The target was a PilZ domain-containing protein from Thermodesulfobacteriota.

Target sequence: MTEKRHYERVRFVEQAQVHCGDNIYSCMVTDISLKGCLLEFEQENLEQLCSDQSCEITLQLKGSDIVLRFEANTTHTHLHTVGFQFKSMPPESMTHLRRLLELNTGNPEEIDRELNYMMKQFMH

Starting minibinder: QLTFEWEAIVVLYALKRMSSPEEIRYFVKEAEEKRGVSIEEIIEMLEEVGDEDSKRILAVLRQ

Predicted starting complex, target first:
């Protein structure tokens, strides 16, 4: 049994910014899920970003004035890609994230199944 | 704008999909006992969101 199958990452290429301390990085979201995301950076000097560090991620949704905000910890780094796990957010960010995932998968029932899975894992 | 831990956000979404008062009360109790998402944090989050589902859930928790 693999838990990674229960949190599908949707390929979602959008502009994002990461704030870590006094630094701001422009990047692209390449994959996103209910639990975290992958961000791709132009820079190679990501040492300050790539440590176990809490960062603020902002996503501007294309074609709207909606901005998603997340506080997230880095989980791993490979080349120009950094993985993030969401730590906290305004409830509005999760509302928009869920809708984004539903629209990009075309399967609201799958997103509901992932929420149910999170609840079951959370409650055990 | 207030922020909440990811775990609390998961609880919020689970509650919004529930219509049974008994299921809602059971889930909130289990979240607090097993995962430490306090009922006070849940109430604060529902008050911050303030939509119709949040008001319905608050009414159930305050009975």
């Amino acid at each position: 049994m693999t838990e990674k199958r229960h949190y599908e990452r949707v390929r979602f290429v959008e502009q994002a910014q990461v704030h870590c301390g006094d630094n701001i990085y422009s990047c692209m979201v390449t994959d996103i899920s209910l639990k975290g995301c992958l961000l791709e950076f132009e820079q190679e000097n990501l040492e300050q970003l790539c440590s176990d560090q809490s960062c603020e991620i902002t996503l501007q949704l294309k074609g709207s004035d909606i901005v998603l905000r997340f506080e997230a910890n880095t989980t791993h780094t490979h080349l120009h890609t950094v993985g993030f796990q969401f730590k906290s957010m305004p409830p509005e960010s999760m509302t928009h994230l869920r809708r984004l995932l539903e629209l990009n998968t075309g399967n609201p029932e799958e997103i509901d199944r992932e929420l149910n899975y999170m609840m079951k894992q959370f409650m055990h | 704008q207030l922020t909440f831990e990811w775990e609390a956000i998961v609880v919020l979404y689970a509650l919004k999909r529930m219509s049974s008062p008994e299921e809602i009360r059971y889930f909130v109790k289990e979240a607090e006992e097993k995962r430490g998402v306090s009922i006070e944090e849940i109430i604060e989050m529902l008050e911050e969101v303030g939509d119709e589902d949040s008001k319905r859930i608050l009414a159930v928790l305050r009975q």

Every structure here was computed, and every effect came from comparing predicted interfaces rather than from measurement.

We began with F4W+E5P+A31R. The binder's Phe4 lay against the target's Pro91 and made a backbone hydrogen bond to Met89. Its Glu5 grazed the target's Lys87 and Ser88, and its Ala31 touched the target's Phe122. Under these mutations, predicted affinity fell steeply. No reliable complex emerged, so we could only suspect that proline strained the backbone or the larger side chains crowded the interface.

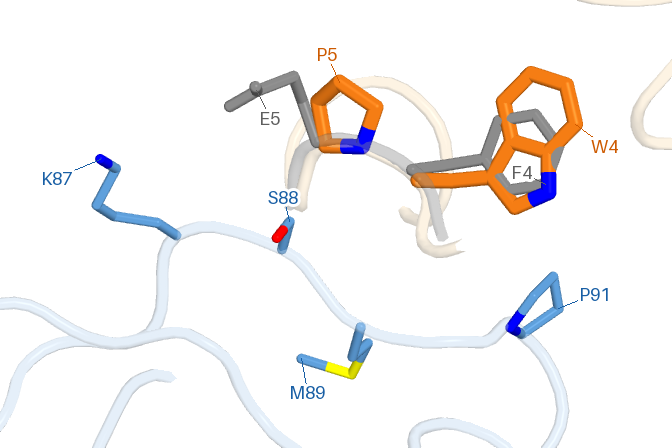
F4W and E5P near the target's Lys87, Ser88, Met89 and Pro91, with old side chains gray, new ones orange and target residues blue. The close-ups each come from a single predicted structure, whose polar contacts are dashed; the discussion ignores those that don't recur across predictions.

Next, F4R+E7R+A31Y revisited Phe4 and Ala31 and changed the binder's Glu7, another neighbour of the target's Phe122. In this design, the modelled interaction was strongly disfavoured. Its placement was uncertain; two arginines may have been poor partners for such nonpolar surfaces.

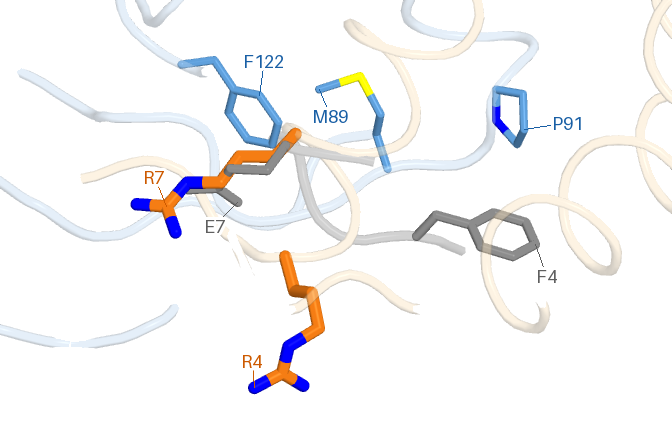
F4R and E7R, overlaid on the baseline pose, with the target's Met89, Pro91 and Phe122.

F4A+L12F+K34I removed the Phe4 ring and changed the binder's Leu12 and Lys34, which brushed the target's Pro91 and Met123 respectively. The affinity prediction was a sharp decline from the baseline, without a dependable pose. Phe4 had been replaced in every design so far, suggesting that it mattered, though it never changed alone.

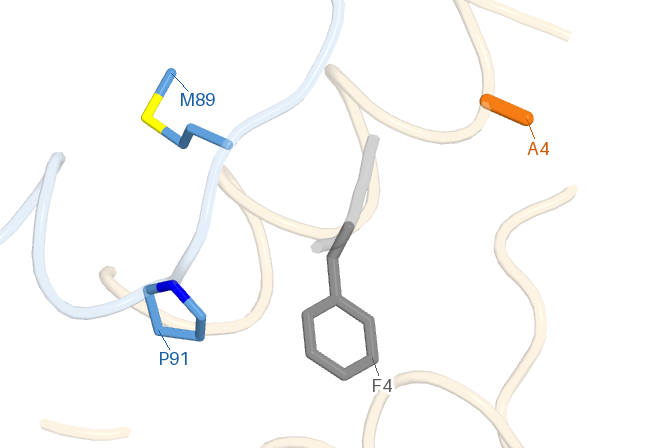
F4A, overlaid on the baseline pose, with the target's Met89 and Pro91.

In V10G+R17E+K34N, Lys34 changed alongside the binder's Val10, which rested on the target's Met118, and its Arg17, which hydrogen-bonded to the target's Asn116. Compared with the baseline, this produced much looser predicted binding and no trustworthy structure. Glycine could have cost both packing and helix stability, while glutamate may have repelled the target's nearby Asp112.

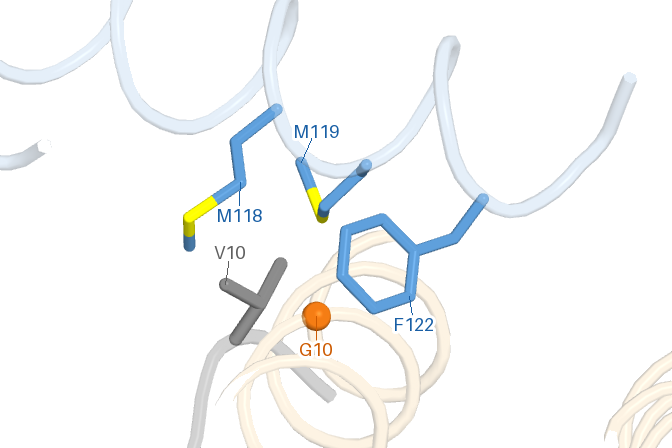
V10G near the target's Met118, Met119 and Phe122.

I9A+L12M+F27L altered Leu12 and two more hydrophobic binder residues. Ile9 sat against the target's Met89, Pro91 and Met94, and Phe27 against its Met119 and Met123. Think of this as a large predicted downgrade to binding. The binder found no convincing position, perhaps because alanine left too little side chain at position 9.

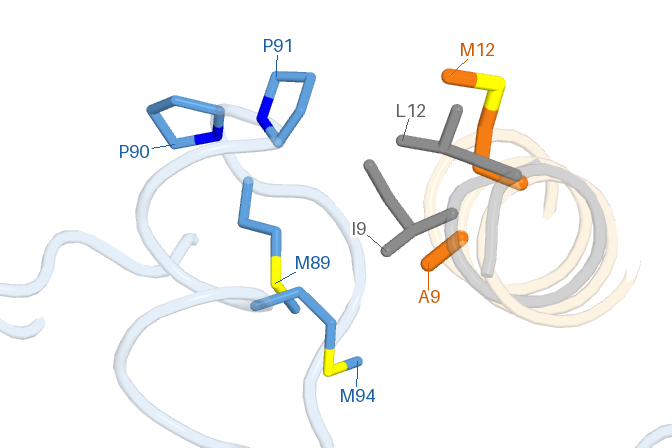
I9A and L12M, overlaid on the baseline pose, with the target's Met89, Pro90, Pro91 and Met94.

V11K+F27W+E30K changed Phe27 with the binder's Val11 and Glu30, which contacted the target's Phe122 and Met123 respectively. Under this combination, computed affinity dropped heavily. There was no credible complex to inspect, but lysine at position 11 plausibly put a charge into hydrophobic packing. The starting design remained the baseline.

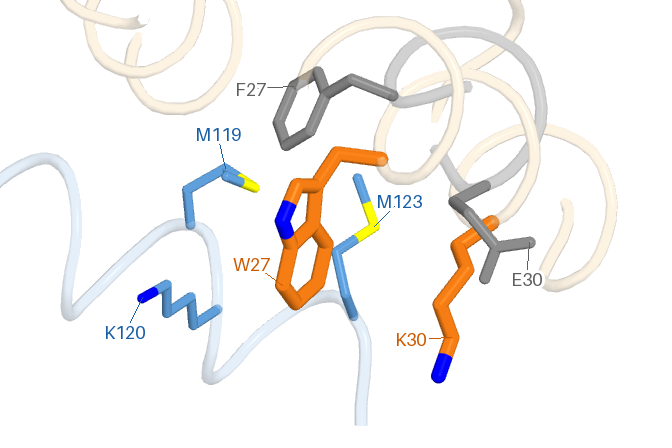
F27W and E30K near the target's Met119, Lys120 and Met123.

Then came T3F, in the binder's N-terminal loop, where Thr3 touched the target's Met89 and Pro90. With this mutation, the predicted interaction was favoured, and it became the baseline. Phe3 kept those partners and reached the target's Arg69, Phe70, Glu71 and Ser88. The broad ring probably covered strand surface that threonine could not reach; even charged residues offer nonpolar stems for packing.

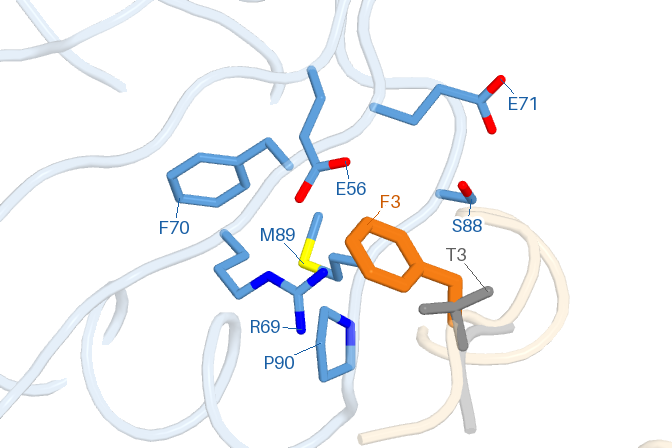
T3F with the target's Glu56, Arg69, Phe70, Glu71, Ser88, Met89 and Pro90.

Next door, L2W replaced a binder leucine that only skimmed the target's Met89, Pro90 and Pro91. Predicted affinity declined from the baseline, so leucine stayed. Tryptophan made the same marginal contacts, which did not explain the loss, though its ring evidently found no surface to cover.

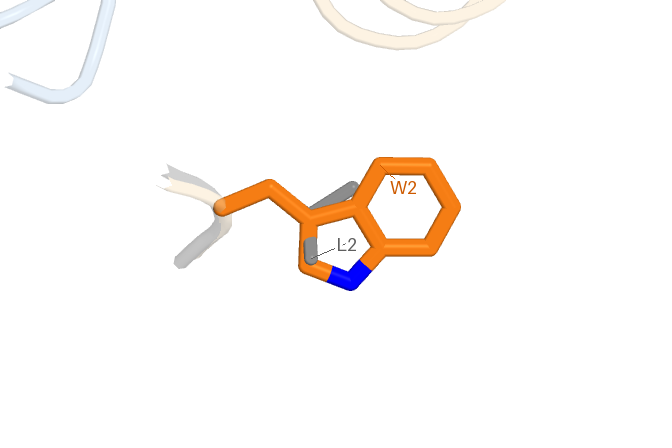
L2W in close-up, with no target residue near enough to draw.

Q1S+I9V+R17K shortened three binder side chains. Gln1 touched the target's Pro90 and hydrogen-bonded to Arg69. Ile9 sat against the target's Met89, Pro91 and Met94, while Arg17 now paired with its Asp112 as well as Asn116. Against the baseline, these mutations gave roughly equivalent predicted binding and were not kept. Ser1 bonded to the target's Glu92 instead, Val9 retained only Met94, and Lys17 preserved both polar links. Conserving the charge and trading one hydrogen bond for another may have limited the effect.

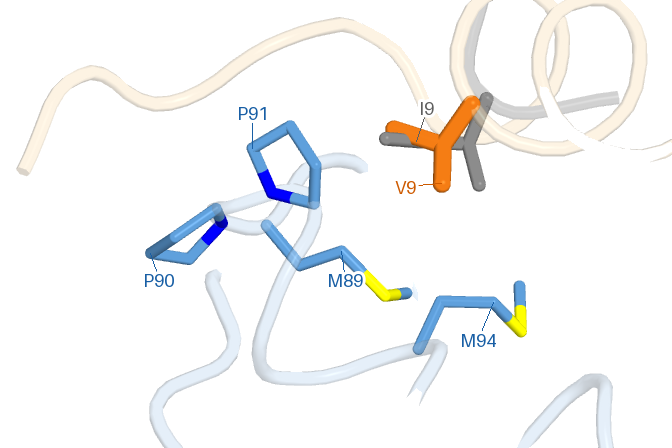
I9V with the target's Met89, Pro90, Pro91 and Met94.

Q1S+L2K+Y13Q combined mutations at the binder's Gln1 and peripheral Leu2 with one at Tyr13, which lay on the target's Met94 and hydrogen-bonded to Thr95. This amounted to a predicted upgrade, and all three were carried forward. Ser1 again reached the target's Glu92, and Lys2 stayed peripheral. Gln13 kept the target's Met94 but moved its hydrogen bonding to Arg98. A flexible amide may have suited this polar edge, although its contribution was not isolated.

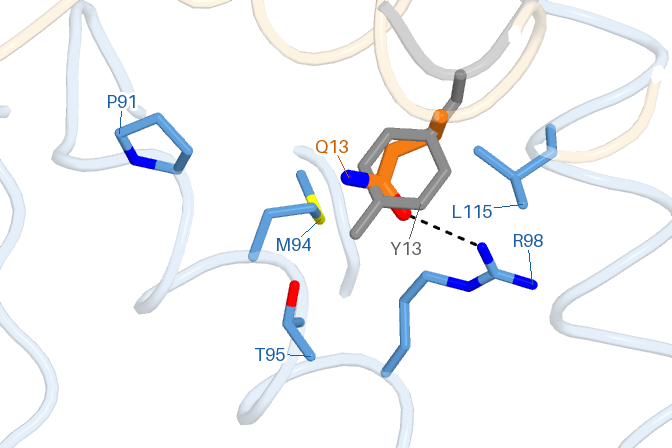
Y13Q with the target's Pro91, Met94, Thr95, Arg98 and Leu115.

I9V then appeared alone, trimming the binder residue against the target's Met89, Pro91 and Met94. Under I9V, predicted affinity held about steady, and the baseline stood. Valine retained all three partners, suggesting that isoleucine's extra carbon was dispensable.

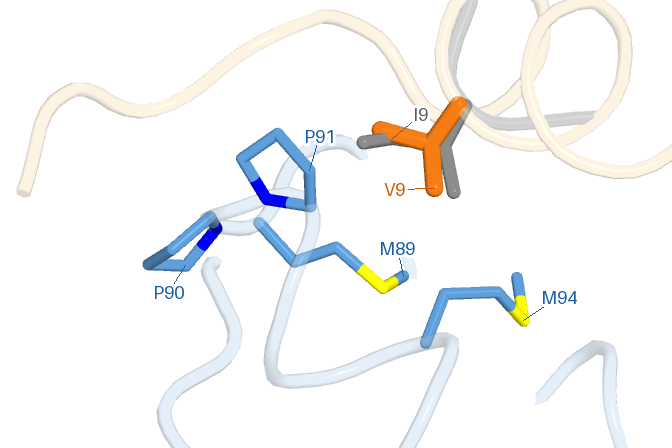
I9V beside the target's Met89, Pro90, Pro91 and Met94.

S1D+F3E+F4N+F27L rewrote much of the binder's loop, where Ser1 bonded to the target's Glu92, Phe3 covered its strand surface and Phe4 met its Pro91. The binder's Phe27 touched the target's Met119, Phe122 and Met123. Here the computed interaction was heavily disfavoured, with no reliable pose. Removing the loop's rings while adding acids near the target's Glu71 and Glu92 was a plausible cause.

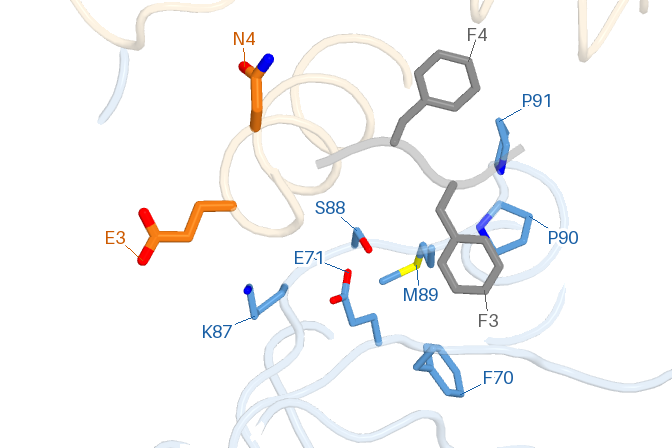
F3E and F4N, overlaid on the baseline pose, with the target's Phe70, Glu71 and Lys87 through Pro91.

E7I+I9F+V11Y changed the binder's first helix, where Glu7 and Val11 met the target's Phe122 and Ile9 met its Met89, Pro91 and Met94. Predicted affinity showed a large decline from the baseline. Ile7 and Phe9 kept their partners, but Tyr11 hardly reached the target's Phe122. The binder's Val10, Leu12 and Gln13 lost packing on the target's Phe122, Pro91 and Met94 respectively. Despite new contacts elsewhere, the added bulk may have unseated the helix.

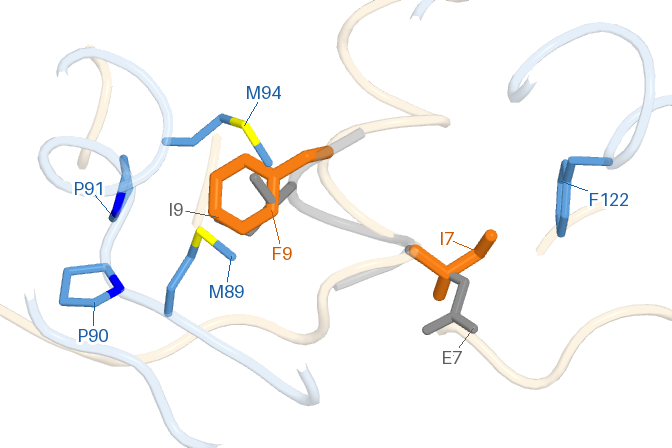
I9F and E7I with the target's Met89, Pro90, Pro91, Met94 and Phe122.

R35L sat in the binder's second helix, where arginine leaned on the target's Phe122 and hydrogen-bonded to the Gln121 backbone. Relative to the baseline, it produced much the same predicted binding and was not retained. Leucine lost the hydrogen bond but packed against the target's Phe122 and Met123, apparently an even exchange.

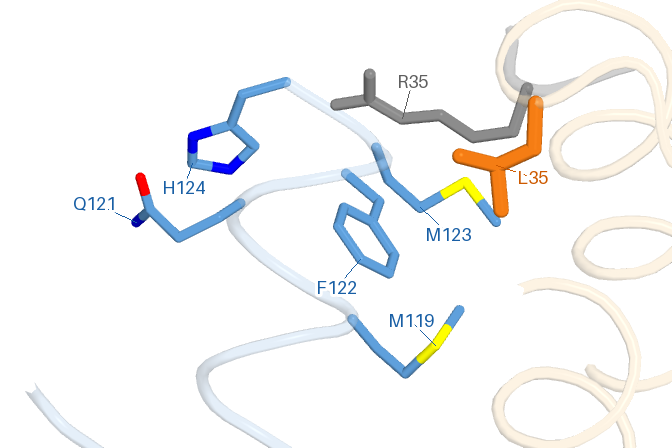
R35L with the target's Met119, Gln121, Phe122, Met123 and His124.

E7T+I9V+A14V+K29R revisited the binder's Glu7, beside the target's Phe122, and Ile9, beside its Met89, Pro91 and Met94. The binder's Ala14 touched the target's Met119, while its Lys29 had no lasting partner. Think of this set as a predicted upgrade; it became the baseline. Thr7 and Val14 kept their partners, Val9 let go of the target's Pro91, and Arg29 stayed unengaged. The binder's Gln13 added a hydrogen bond to the target's Thr95. Since I9V alone had been neutral, a snugger fit at positions 7 or 14 was a reasonable, unproven explanation.

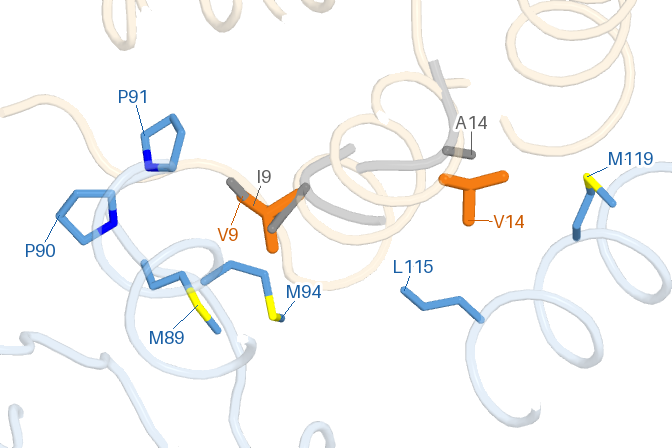
I9V and A14V with the target's Met89, Pro90, Pro91, Met94, Leu115 and Met119.

W6F+F27T+E48Q changed the binder's Trp6, which hydrogen-bonded to the target's Leu34 and Lys87 backbones and packed against Lys35, Phe86 and Met118. The binder's Phe27 touched the target's Met119 and Met123, and its Glu48 sat beside the target's like-charged Glu92. Under these mutations, predicted affinity rose, and all were kept. Phe6 gave up the bond to the target's Leu34 but packed more widely, reaching Met89, Met94 and Phe122. Thr27 retained only the target's Met119, while Gln48 hydrogen-bonded to its Glu92. A better-seated ring and relief of charge repulsion could both have contributed.

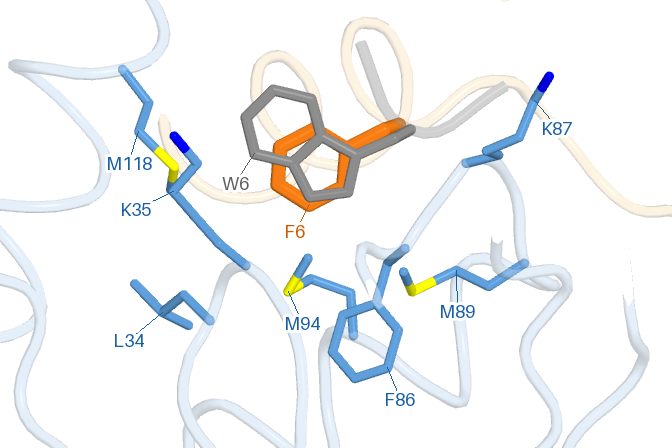
W6F with the target's Leu34, Lys35, Phe86, Lys87, Met89, Met94 and Met118.

That design was the best overall, with a confidently modelled interface and far better predicted binding than the start.

Final minibinder: SKFFEFTAVVVLQVLKRMSSPEEIRYTVREAEEKRGVSIEEIIEMLEQVGDEDSKRILAVLRQ

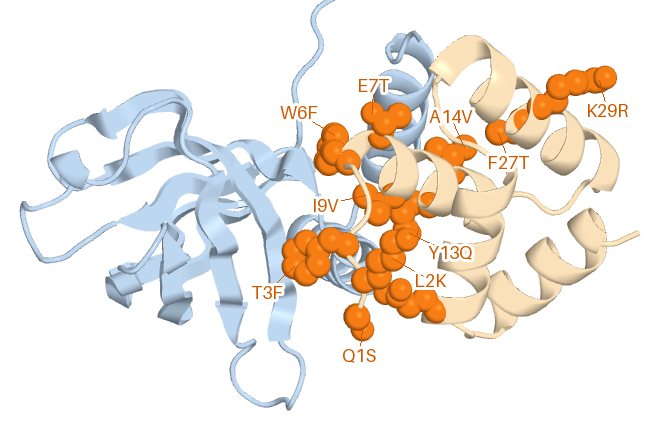
The whole final complex, with the target pale blue, the binder pale orange and side chains that differ from the start as orange spheres.

So what did this target want? The predictions favoured aromatic rings at binder positions 3, 4 and 6. Phe3, the only gain isolated by a single mutation, covered the target's surface around Arg69 to Glu71. Phe4 met the target's Pro91, and Phe6 nestled among its Leu34, Phe86 and surrounding methionines. Backbone hydrogen bonds to the target's Lys87 and Met89 held this segment in place.

Along the binder's first helix, the predictions favoured compact side chains: valine or isoleucine at 9, threonine at 7, and valine at 10, 11 and 14, facing the target's Met94, Leu115, Met118, Met119 and Phe122. At the polar edge, they favoured glutamine at 13 for the target's Thr95 and Arg98, a positive charge at 17 for its Asp112, and a neutral amide at 48 beside its Glu92. Binder positions 27 and 35 allowed some variety.

The predictions argued against tryptophan at binder position 2. More tentatively, because these mutations came in groups, they discouraged replacing Phe4, stripping down or bulking up positions 9 to 11, and placing acids beside the target's own.